# Mutating an antibody Fv against an addiction module antidote protein

The target is an addiction module antidote protein from Gammaproteobacteria.

Target sequence: MGKTAEFKTSDYLQSEQDRAEYLKVALESNDDKLILLAMREIIDSMGGMSQLSQDTGLARESLYRTLSKKGNPRFDTLIKLLDYIGLEIDFIPKHKKAV

Starting Fv, numbered sequentially along each chain: VH: DVKLQESGGGLVQPGGSLKLSCAASGFTFSSFPMSWVRQTPEKRLEWVAYINRDGSSTYYPDTVKGRFTISRDNAKNTLYLQMNSLKEDTAMYYCARHRAPLQNEDSREVWGAGTTVTVSS VL: DIQMTQSPSSLSASLGGKVTITCKASQDIEQYLAWYQHKPGKGPRLLIHYADFEQPGIPSRFSGSGSGRDYSFSISNLEPEDIATYYCLQSGNGFTFGGGTKLEIK

Predicted structure:
């Protein structure tokens, strides 16, 4: 049974590279709501919240709150989610971005 | 400006056929999935057809499956709804552009103003 | 097969006030829930998707919440432009609109 969401996110987000680029664009906005929305859409492309809960052991109700507009993920939850979607955090010093 | 303009509505007899068109402008038509949605005289909204960006995938509810066909011509920026074997299908029919993943004005959901179909003997 | 029960079917409220509309799904729809505004002579307008994410350009006085089968939509600081009919839509399995709520401002 497939999802019939407003659009099929899997059409846009098919690879780990696609997911990384999408999240990068959302992070550049400096808007927490857009970052949480991007995470929600990436999860949709990978089978949705039910699949995420089954695969990680995190409770579905907690995930819904975490990935809502008002969500404030704990750092350990964020790391779990990034690992699930095939991404890791890399730190780039701001002073090395010459312009 | 992003604009959707429906046309082709009118009066049709039960059992008849009608083809609706939706002309799109102001955006890259081929980059967006599209739908037809209708509002009945009872003011209920019903999703009646969905088509993905390249036309390779469609969806219909059981109420219209087998009678309605959604299609698109990306070269002409036009969405179509072929309606056959018309019966309890009187409604205002709307053309809708689905949103894209990144949430901004250029990728938001857009609707037309609708065209009326009346099925009457 | 998912049914959406939207309540109430009509509302009357004062300018500057707050109203709340609810939708209940016949089964868990995993926050695949949207809220629409529909005014006479215009197409419906998407306000909120994934239960609580506003579309770009939507005033912050519109809000949504919910999970599982139970969802709510609220409008605070009511303005004359908010006179409309509001609908929920589930898109988790097929597409099903709620029956609508006609909002009038007295």
């Amino acid at each position: 049974m497939g999802k019939t969401a407003e659009f099929k996110t899997s059409d846009y987000l098919q690879s780990e590279q696609d997911r990384a680029e999408y999240l990068k664009v959302a992070l550049e906005s400096n808007d927490d709501k857009l970052i949480l929305l991007a995470m929600r859409e990436i999860i949709d492309s990978m089978g949705g919240m039910s699949q995420l809960s089954q695969d990680t052991g995190l409770a579905r109700e907690s995930l819904y709150r975490t990935l809502s507009k008002k969500g404030n993920p704990r750092f350990d939850t964020l790391i779990k989610l990034l690992d699930y979607i095939g991404l890791e955090i890399d730190f780039i010093p701001k002073h090395k971005k010459a312009v | 400006d992003v604009k959707l303009q429906e046309s082709g509505g009118g009066l049709v007899q039960p059992g008849g056929s009608l083809k609706l068109s939706c002309a799109a402008s102001g955006f890259t038509f081929s980059s967006f999935p599209m739908s037809w949605v209708r509002q009945t005289p009872e003011k209920r909204l019903e999703w009646v057809a969905y088509i993905n960006r390249d036309g390779s995938s469609t969806y219909y509810p059981d109420t219209v499956k087998g009678r309605f066909t959604i299609s698109r011509d990306n070269a002409k920026n036009t969405l179509y709804l072929q309606m056959n074997s018309l019966k309890e299908d009187t409604a205002m029919y709307y053309c809708a552009r689905h949103r894209a993943p990144l949430q901004n004005e250029d990728s938001r959901e857009v609707w037309g103003a609708g065209t009326t179909v009346t099925v009457s003997s | 097969d998912i049914q959406m029960t939207q309540s109430p079917s009509s509302l009357s409220a004062s300018l500057g006030g707050k109203v709340t509309i609810t939708c209940k799904a016949s089964q868990d729809i995993e926050q695949y829930l949207a809220w629409y505004q529909h005014k006479p002579g215009k197409g419906p307008r998407l306000l909120i998707h994934y239960a609580d994410f506003e579309q770009p350009g939507i005033p912050s006085r519109f809000s949504g919440s919910g999970s599982g089968r139970d969802y709510s939509f609220s409008i605070s600081n009511l303005e004359p432009e908010d006179i409309a009919t509001y609908y929920c839509l589930q898109s988790g399995n097929g597409f099903t609109f709620g029956g609508g709520t006609k909002l009038e401002i007295k």

Every structure and effect described here comes from computational prediction, not from measurement.

## Heavy-chain L102A; light-chain Y32K, D52E, F53Y

Computed binding goes up, and this variant becomes the current lead. In CDR-L2, the new hydroxyl lets light-chain Y53 hydrogen-bond to the backbone of target L67 and K69, while light-chain E52 adds a bond to K69. Light-chain K32 loses the tyrosine's bond to target D44, and heavy-chain A102 gives up packing against target Y22. The pose also shifts, so no single mutation can take the credit.

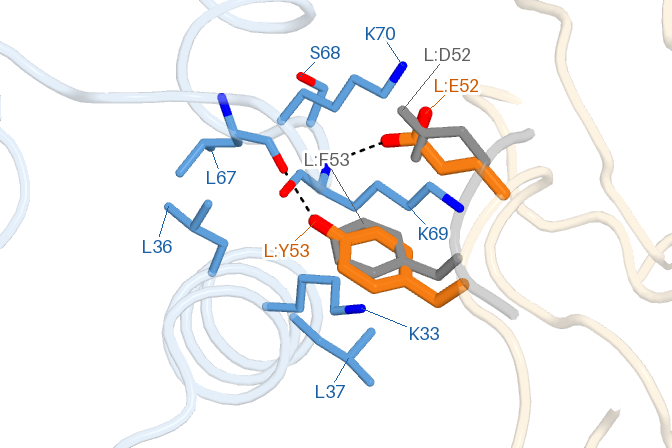
Light-chain F53Y and D52E near target L67, S68 and K69, with old side chains gray, new ones orange and target residues blue. Dashes in these pictures mark polar contacts in a single prediction; the description keeps to bonds found in a majority of the models.

## Heavy-chain Y50F, R53I; light-chain E30V, Y50R

This variant is expected to be a far weaker binder and cannot be placed reliably. In the current lead, heavy-chain R53 pairs with target D11, and light-chain Y50 lies against target L37, R40, E41 and D44. Isoleucine cannot keep that salt bridge, and arginine probably fits poorly beside target R40.

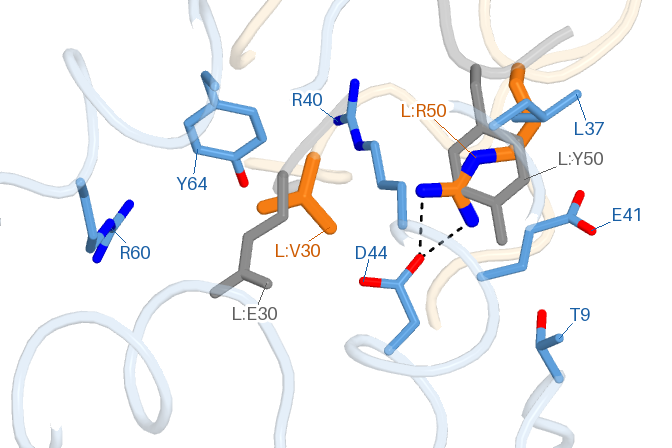
Light-chain Y50R and E30V with target R40, D44 and Y64.

## Heavy-chain R53K; light-chain E30D, K32T, Y53R

Computed binding drops sharply, leaving no dependable pose. The shorter light-chain D30 may fail to reach the backbone of target M49 and S50, which the glutamate bonds to. Light-chain R53 would also bring positive charge between target K33 and K69.

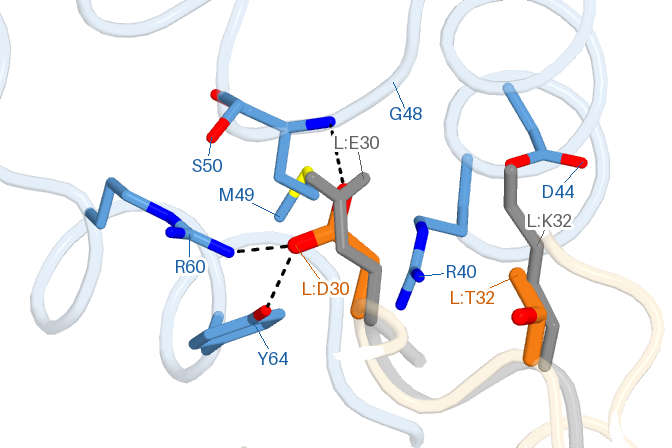
Light-chain E30D and K32T near target D44, M49 and S50.

## Light-chain E30M, E52D, E54W

Again computed binding falls a long way, and the pose is uncertain. Methionine lacks the hydrogen-bonding carboxylate of light-chain E30, and tryptophan cannot replace the salt bridge from light-chain E54 to target K69. Either loss could contribute.

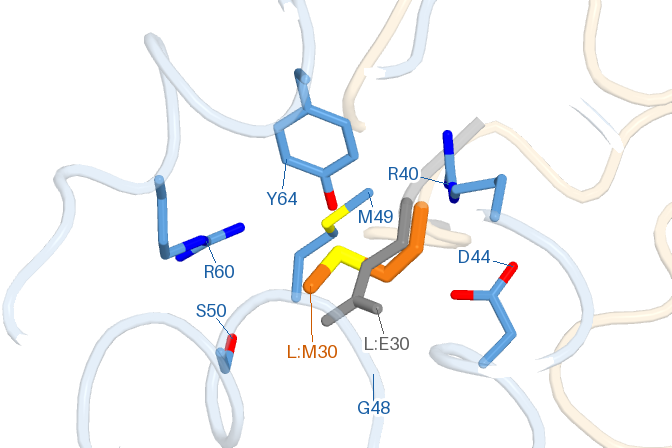
Light-chain E30M beside target M49, S50 and R60.

## Heavy-chain A100T, P101L; light-chain E52W

A much weaker binder is predicted. Light-chain W52 still touches target S68 and K69, but both it and light-chain Y53 lose their hydrogen bonds in that region. In CDR-H3, heavy-chain L101 adds contact with target L13, which apparently does not compensate.

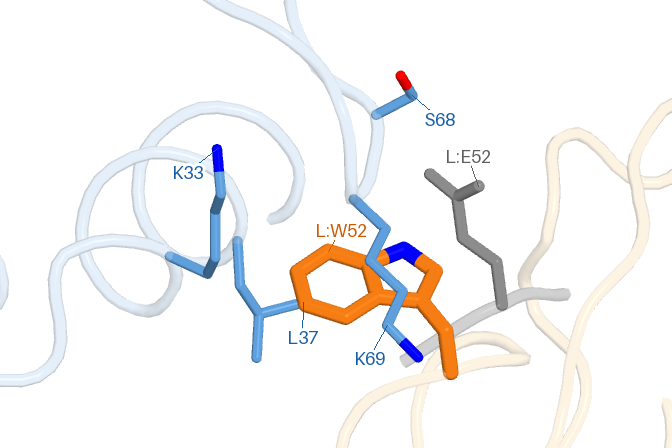
Light-chain E52W against target S68 and K69.

## Heavy-chain R99N; light-chain E54W, G94F

Computed binding goes down. Heavy-chain R99 bonds to target Y22 and pairs with target E41, whereas asparagine makes only a backbone bond to target Y12. Light-chain W54 trades its predecessor's salt bridge to target K69 for packing, and light-chain F94 meets target F7. The lost charge pairs plausibly outweigh the added aromatic contact.

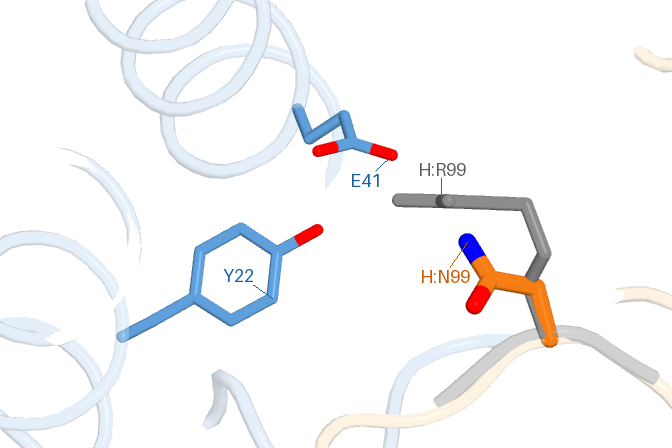
Heavy-chain R99N with target Y22 and E41.

## Heavy-chain A102V; light-chain E52D, Y53F

This combination is expected to bind more weakly. The pose moves, and the shorter light-chain D52 only grazes target S68 and K69. Light-chain F53 packs broadly but cannot bond to the target backbone, so both CDR-L2 positions lose their polar contacts together. Heavy-chain V102 finds no consistent partner.

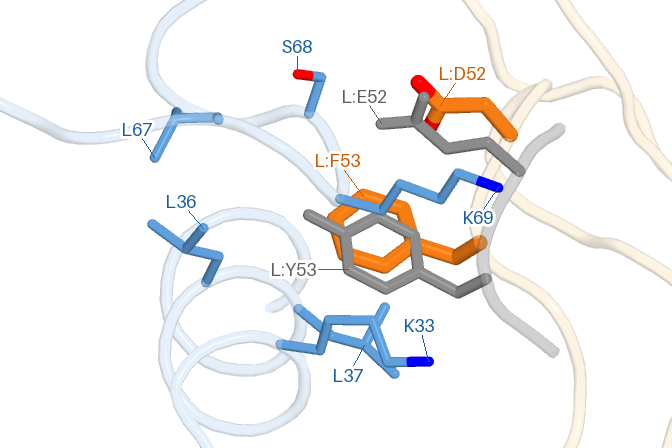
Light-chain Y53F and E52D near target L37, S68 and K69.

## Heavy-chain R53K; light-chain Q31E, Y50K, Y53D

Computed binding goes down steeply, and no trustworthy pose emerges. Light-chain Y50 and Y53 both cover target L37 in the current lead, and charged replacements probably suit that hydrophobic side chain poorly.

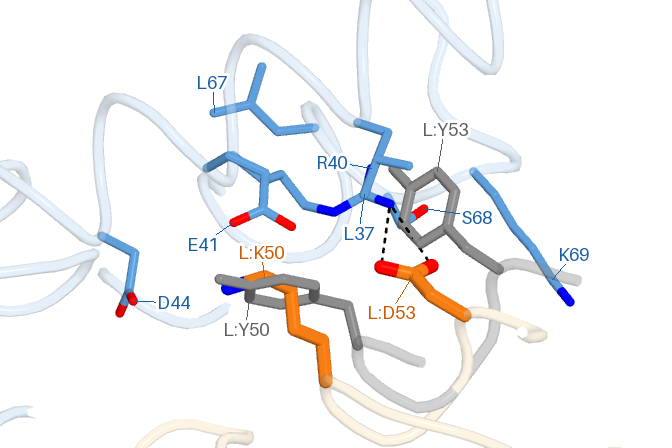
Light-chain Y50K and Y53D around target L37, R40 and K69.

## Heavy-chain P101M; light-chain Q31Y, Y50L, Y53A

The prediction is a far weaker binder with no settled placement. The same CDR-L2 tyrosines now become smaller and nonpolar, which hints that hydrophobicity alone cannot replace their rings. Changing heavy-chain P101, which rests on target Y12 and Y22, may add to the cost.

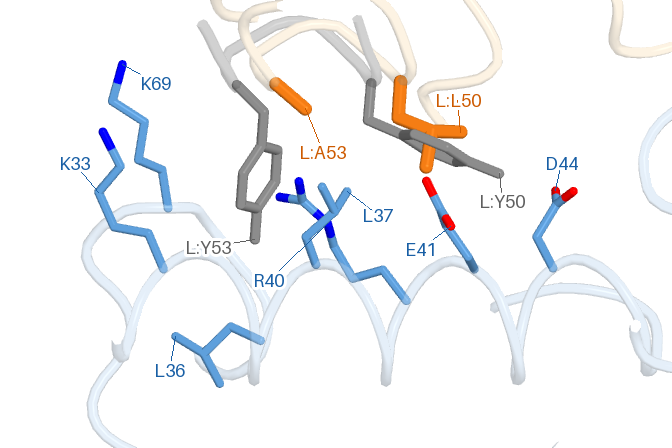
Light-chain Y50L and Y53A with target L37, D44 and K69.

## Heavy-chain R53K, A100G; light-chain E52D

Here computed binding declines. Heavy-chain K53 keeps the positive charge in CDR-H2 but loses the salt bridge to target D11 and the packing on target Y12, suggesting that arginine's shape matters. Light-chain D52 lets go of target S68, and light-chain D28 loses its pairing with target R60.

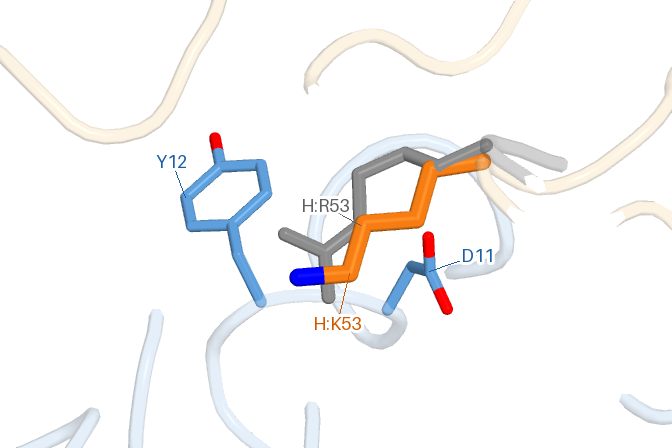
Heavy-chain R53K beside target D11 and Y12.

## Heavy-chain S57K; light-chain K32H, G92S

This variant is expected to be a stronger binder and becomes the current lead. Light-chain H32 recovers the packing on target A5 and the bond to target D44 that the original tyrosine had. In CDR-L3, light-chain S92 pairs backbone to backbone with target K3 and T4, while heavy-chain K57 only brushes the target. A firmer hold on the target's N-terminus may explain the gain, though the pose shifts too.

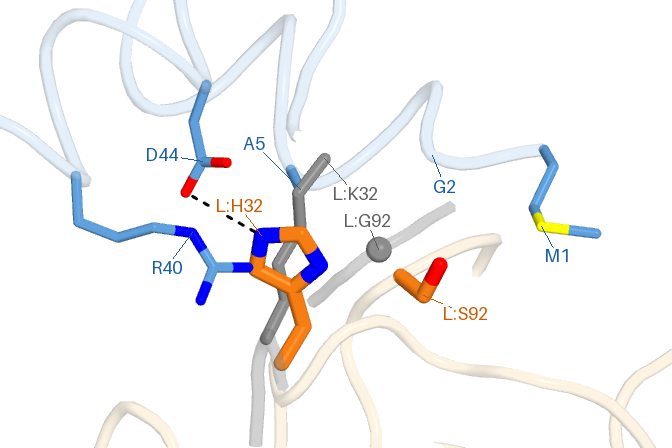
Light-chain K32H and G92S near target G2, A5 and D44.

## Heavy-chain R99Q; light-chain E30L, S91G, G94R

Computed binding falls heavily, without a reliable pose. The mutations remove the charges behind the salt bridges from heavy-chain R99 to target E41 and from light-chain E30 to target R60. Light-chain R94 may also crowd target T4.

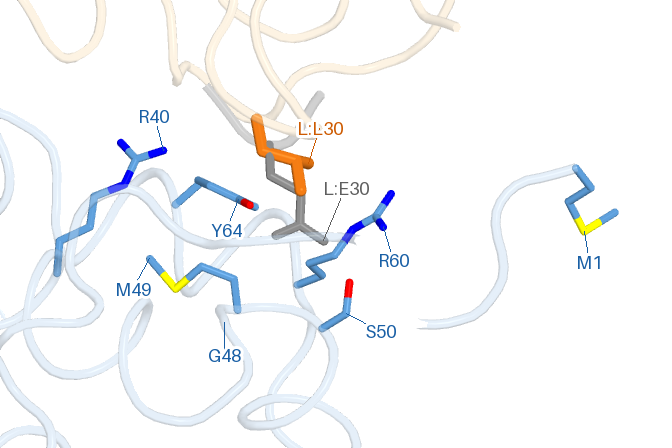
Light-chain E30L among target S50, R60 and Y64.

## Heavy-chain Y50W; light-chain Y53P, G94Y, F95I

Much weaker binding is expected, and the complex cannot be modelled with confidence. Proline removes the light-chain Y53 ring from target L37 and may distort CDR-L2. The other mutations reshape the surface that receives target T4 and K8.

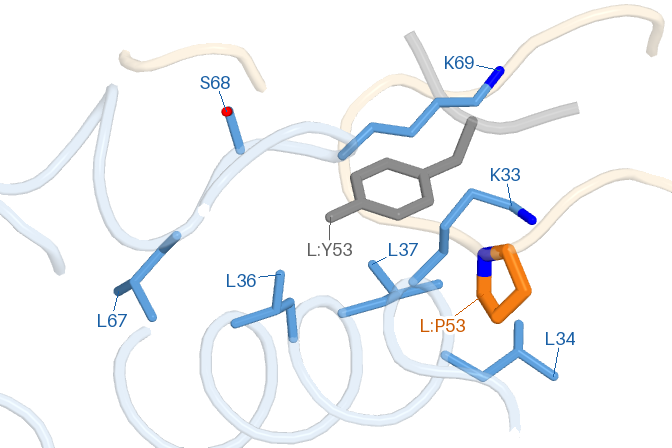
Light-chain Y53P, laid onto the earlier design's pose, near target L37, L67 and K69.

## Heavy-chain Y50M; light-chain Y50F, S91D

Computed binding goes down by a wide margin. Light-chain F50 keeps the tyrosine's packing but loses its bond to target D44, so the hydroxyl may matter. Light-chain D91 gains a salt bridge to target K8, yet neighbouring light-chain S92 loses its backbone bond to target T4.

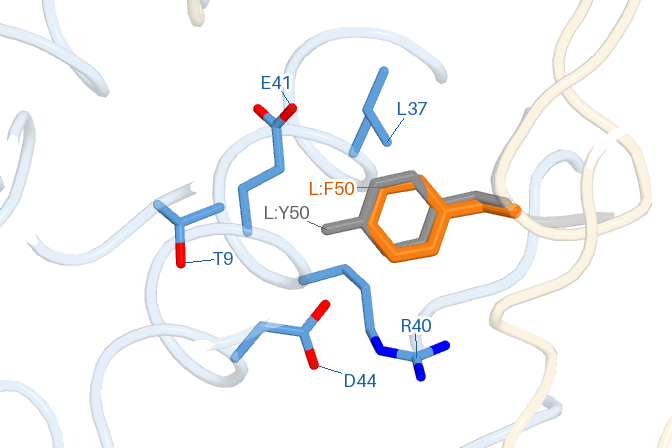
Light-chain Y50F against target L37, R40, E41 and D44.

## Heavy-chain P33A, A102L; light-chain Y53F

Computed binding rises, making this the current lead. In CDR-H1, heavy-chain A33 makes a backbone hydrogen bond to target Y12, plausibly through the amide hydrogen that proline lacks. Heavy-chain L102 only skims target Y22, but heavy-chain R99 and Q103 gain contacts with it. Light-chain F53 gives up the bonds to the target backbone while still covering target L37 and K69, so its hydroxyl seems dispensable here.

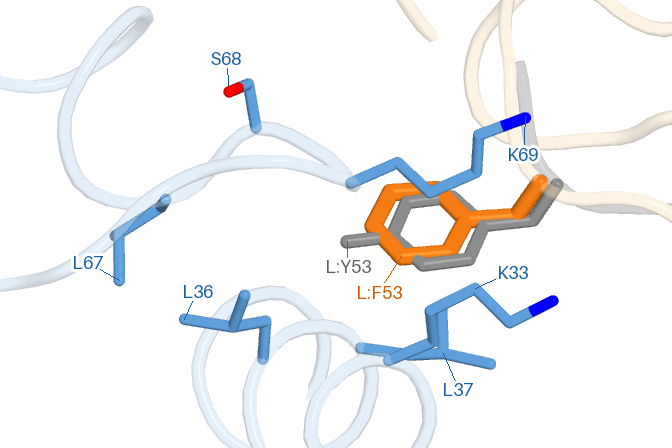
Light-chain Y53F with target L37, L67 and K69.

## Heavy-chain P101S; light-chain F53Y, S92L

This variant is predicted to bind far more weakly. Light-chain Y53 regains its bonds to the target backbone, but heavy-chain S101 leaves target Y12, and heavy-chain R99 and Q103 lose their hold on target Y22. Light-chain L92 also drops the bond to target G2. A loosened CDR-H3 is a likely contributor.

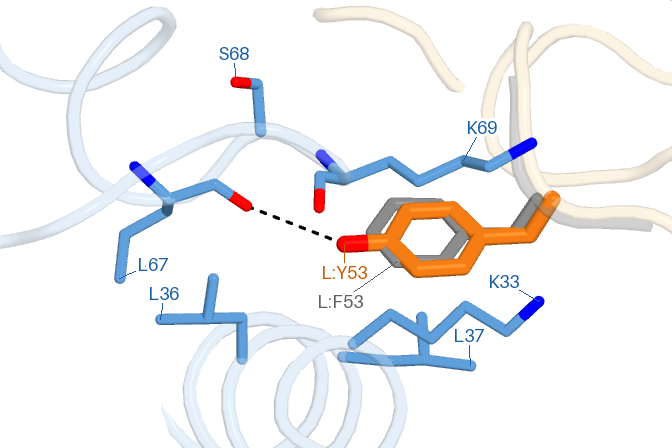
Light-chain F53Y near target K33, L67 and K69.

## Heavy-chain P101T; light-chain Y50V, S92G

Computed binding is lower. Heavy-chain T101 keeps the proline's partners, and light-chain G92 still bonds through its backbone. The likelier cause is the small light-chain V50, which no longer reaches target E41 or D44; light-chain H32 loses its bond to D44 as well.

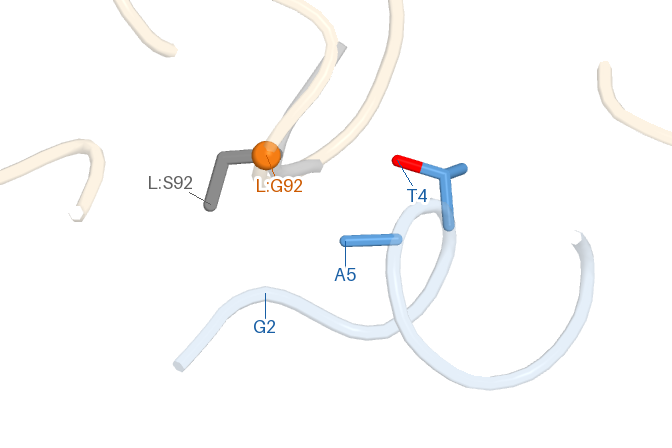
Light-chain S92G alongside target G2, T4 and A5.

## The design with heavy-chain P33A, S57K and light-chain Y32H, D52E, G92S

These are the net mutations in the best design, since heavy-chain L102 and light-chain F53 have reverted. It is expected to be a far stronger binder than the starting Fv, and its interface is predicted with confidence.

Final sequence: VH: DVKLQESGGGLVQPGGSLKLSCAASGFTFSSFAMSWVRQTPEKRLEWVAYINRDGSKTYYPDTVKGRFTISRDNAKNTLYLQMNSLKEDTAMYYCARHRAPLQNEDSREVWGAGTTVTVSS VL: DIQMTQSPSSLSASLGGKVTITCKASQDIEQHLAWYQHKPGKGPRLLIHYAEFEQPGIPSRFSGSGSGRDYSFSISNLEPEDIATYYCLQSSNGFTFGGGTKLEIK

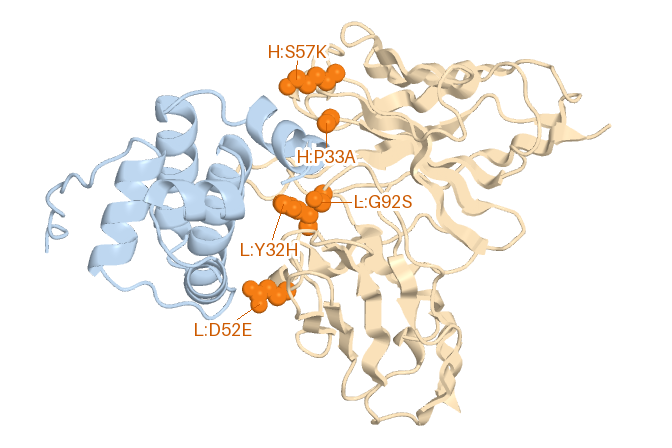
The final complex, with the target pale blue, the binder pale orange and side chains that differ from the start as orange spheres.

## What this target wants from a binder

Because the mutations come in groups, each preference is an inference. Along the target helix from L37 to D44, the predictions favor rings: light-chain Y50 and H32 hydrogen-bonding to D44, and phenylalanine or tyrosine at light-chain 53 over L37. They favor glutamate at light-chain 30 near target S50, and at light-chain 52 and 54 near target K69. Small residues at light-chain 91, 92 and 94 suit backbone bonding with the target's N-terminus.

On the heavy chain, the predictions favor R53 by target D11, R99 paired with target E41, P101 against target Y12 and Y22, and a backbone free to bond at position 33.

They disfavor removing the CDR-L2 rings, shortening the glutamates, and trading charge pairs for hydrophobic bulk.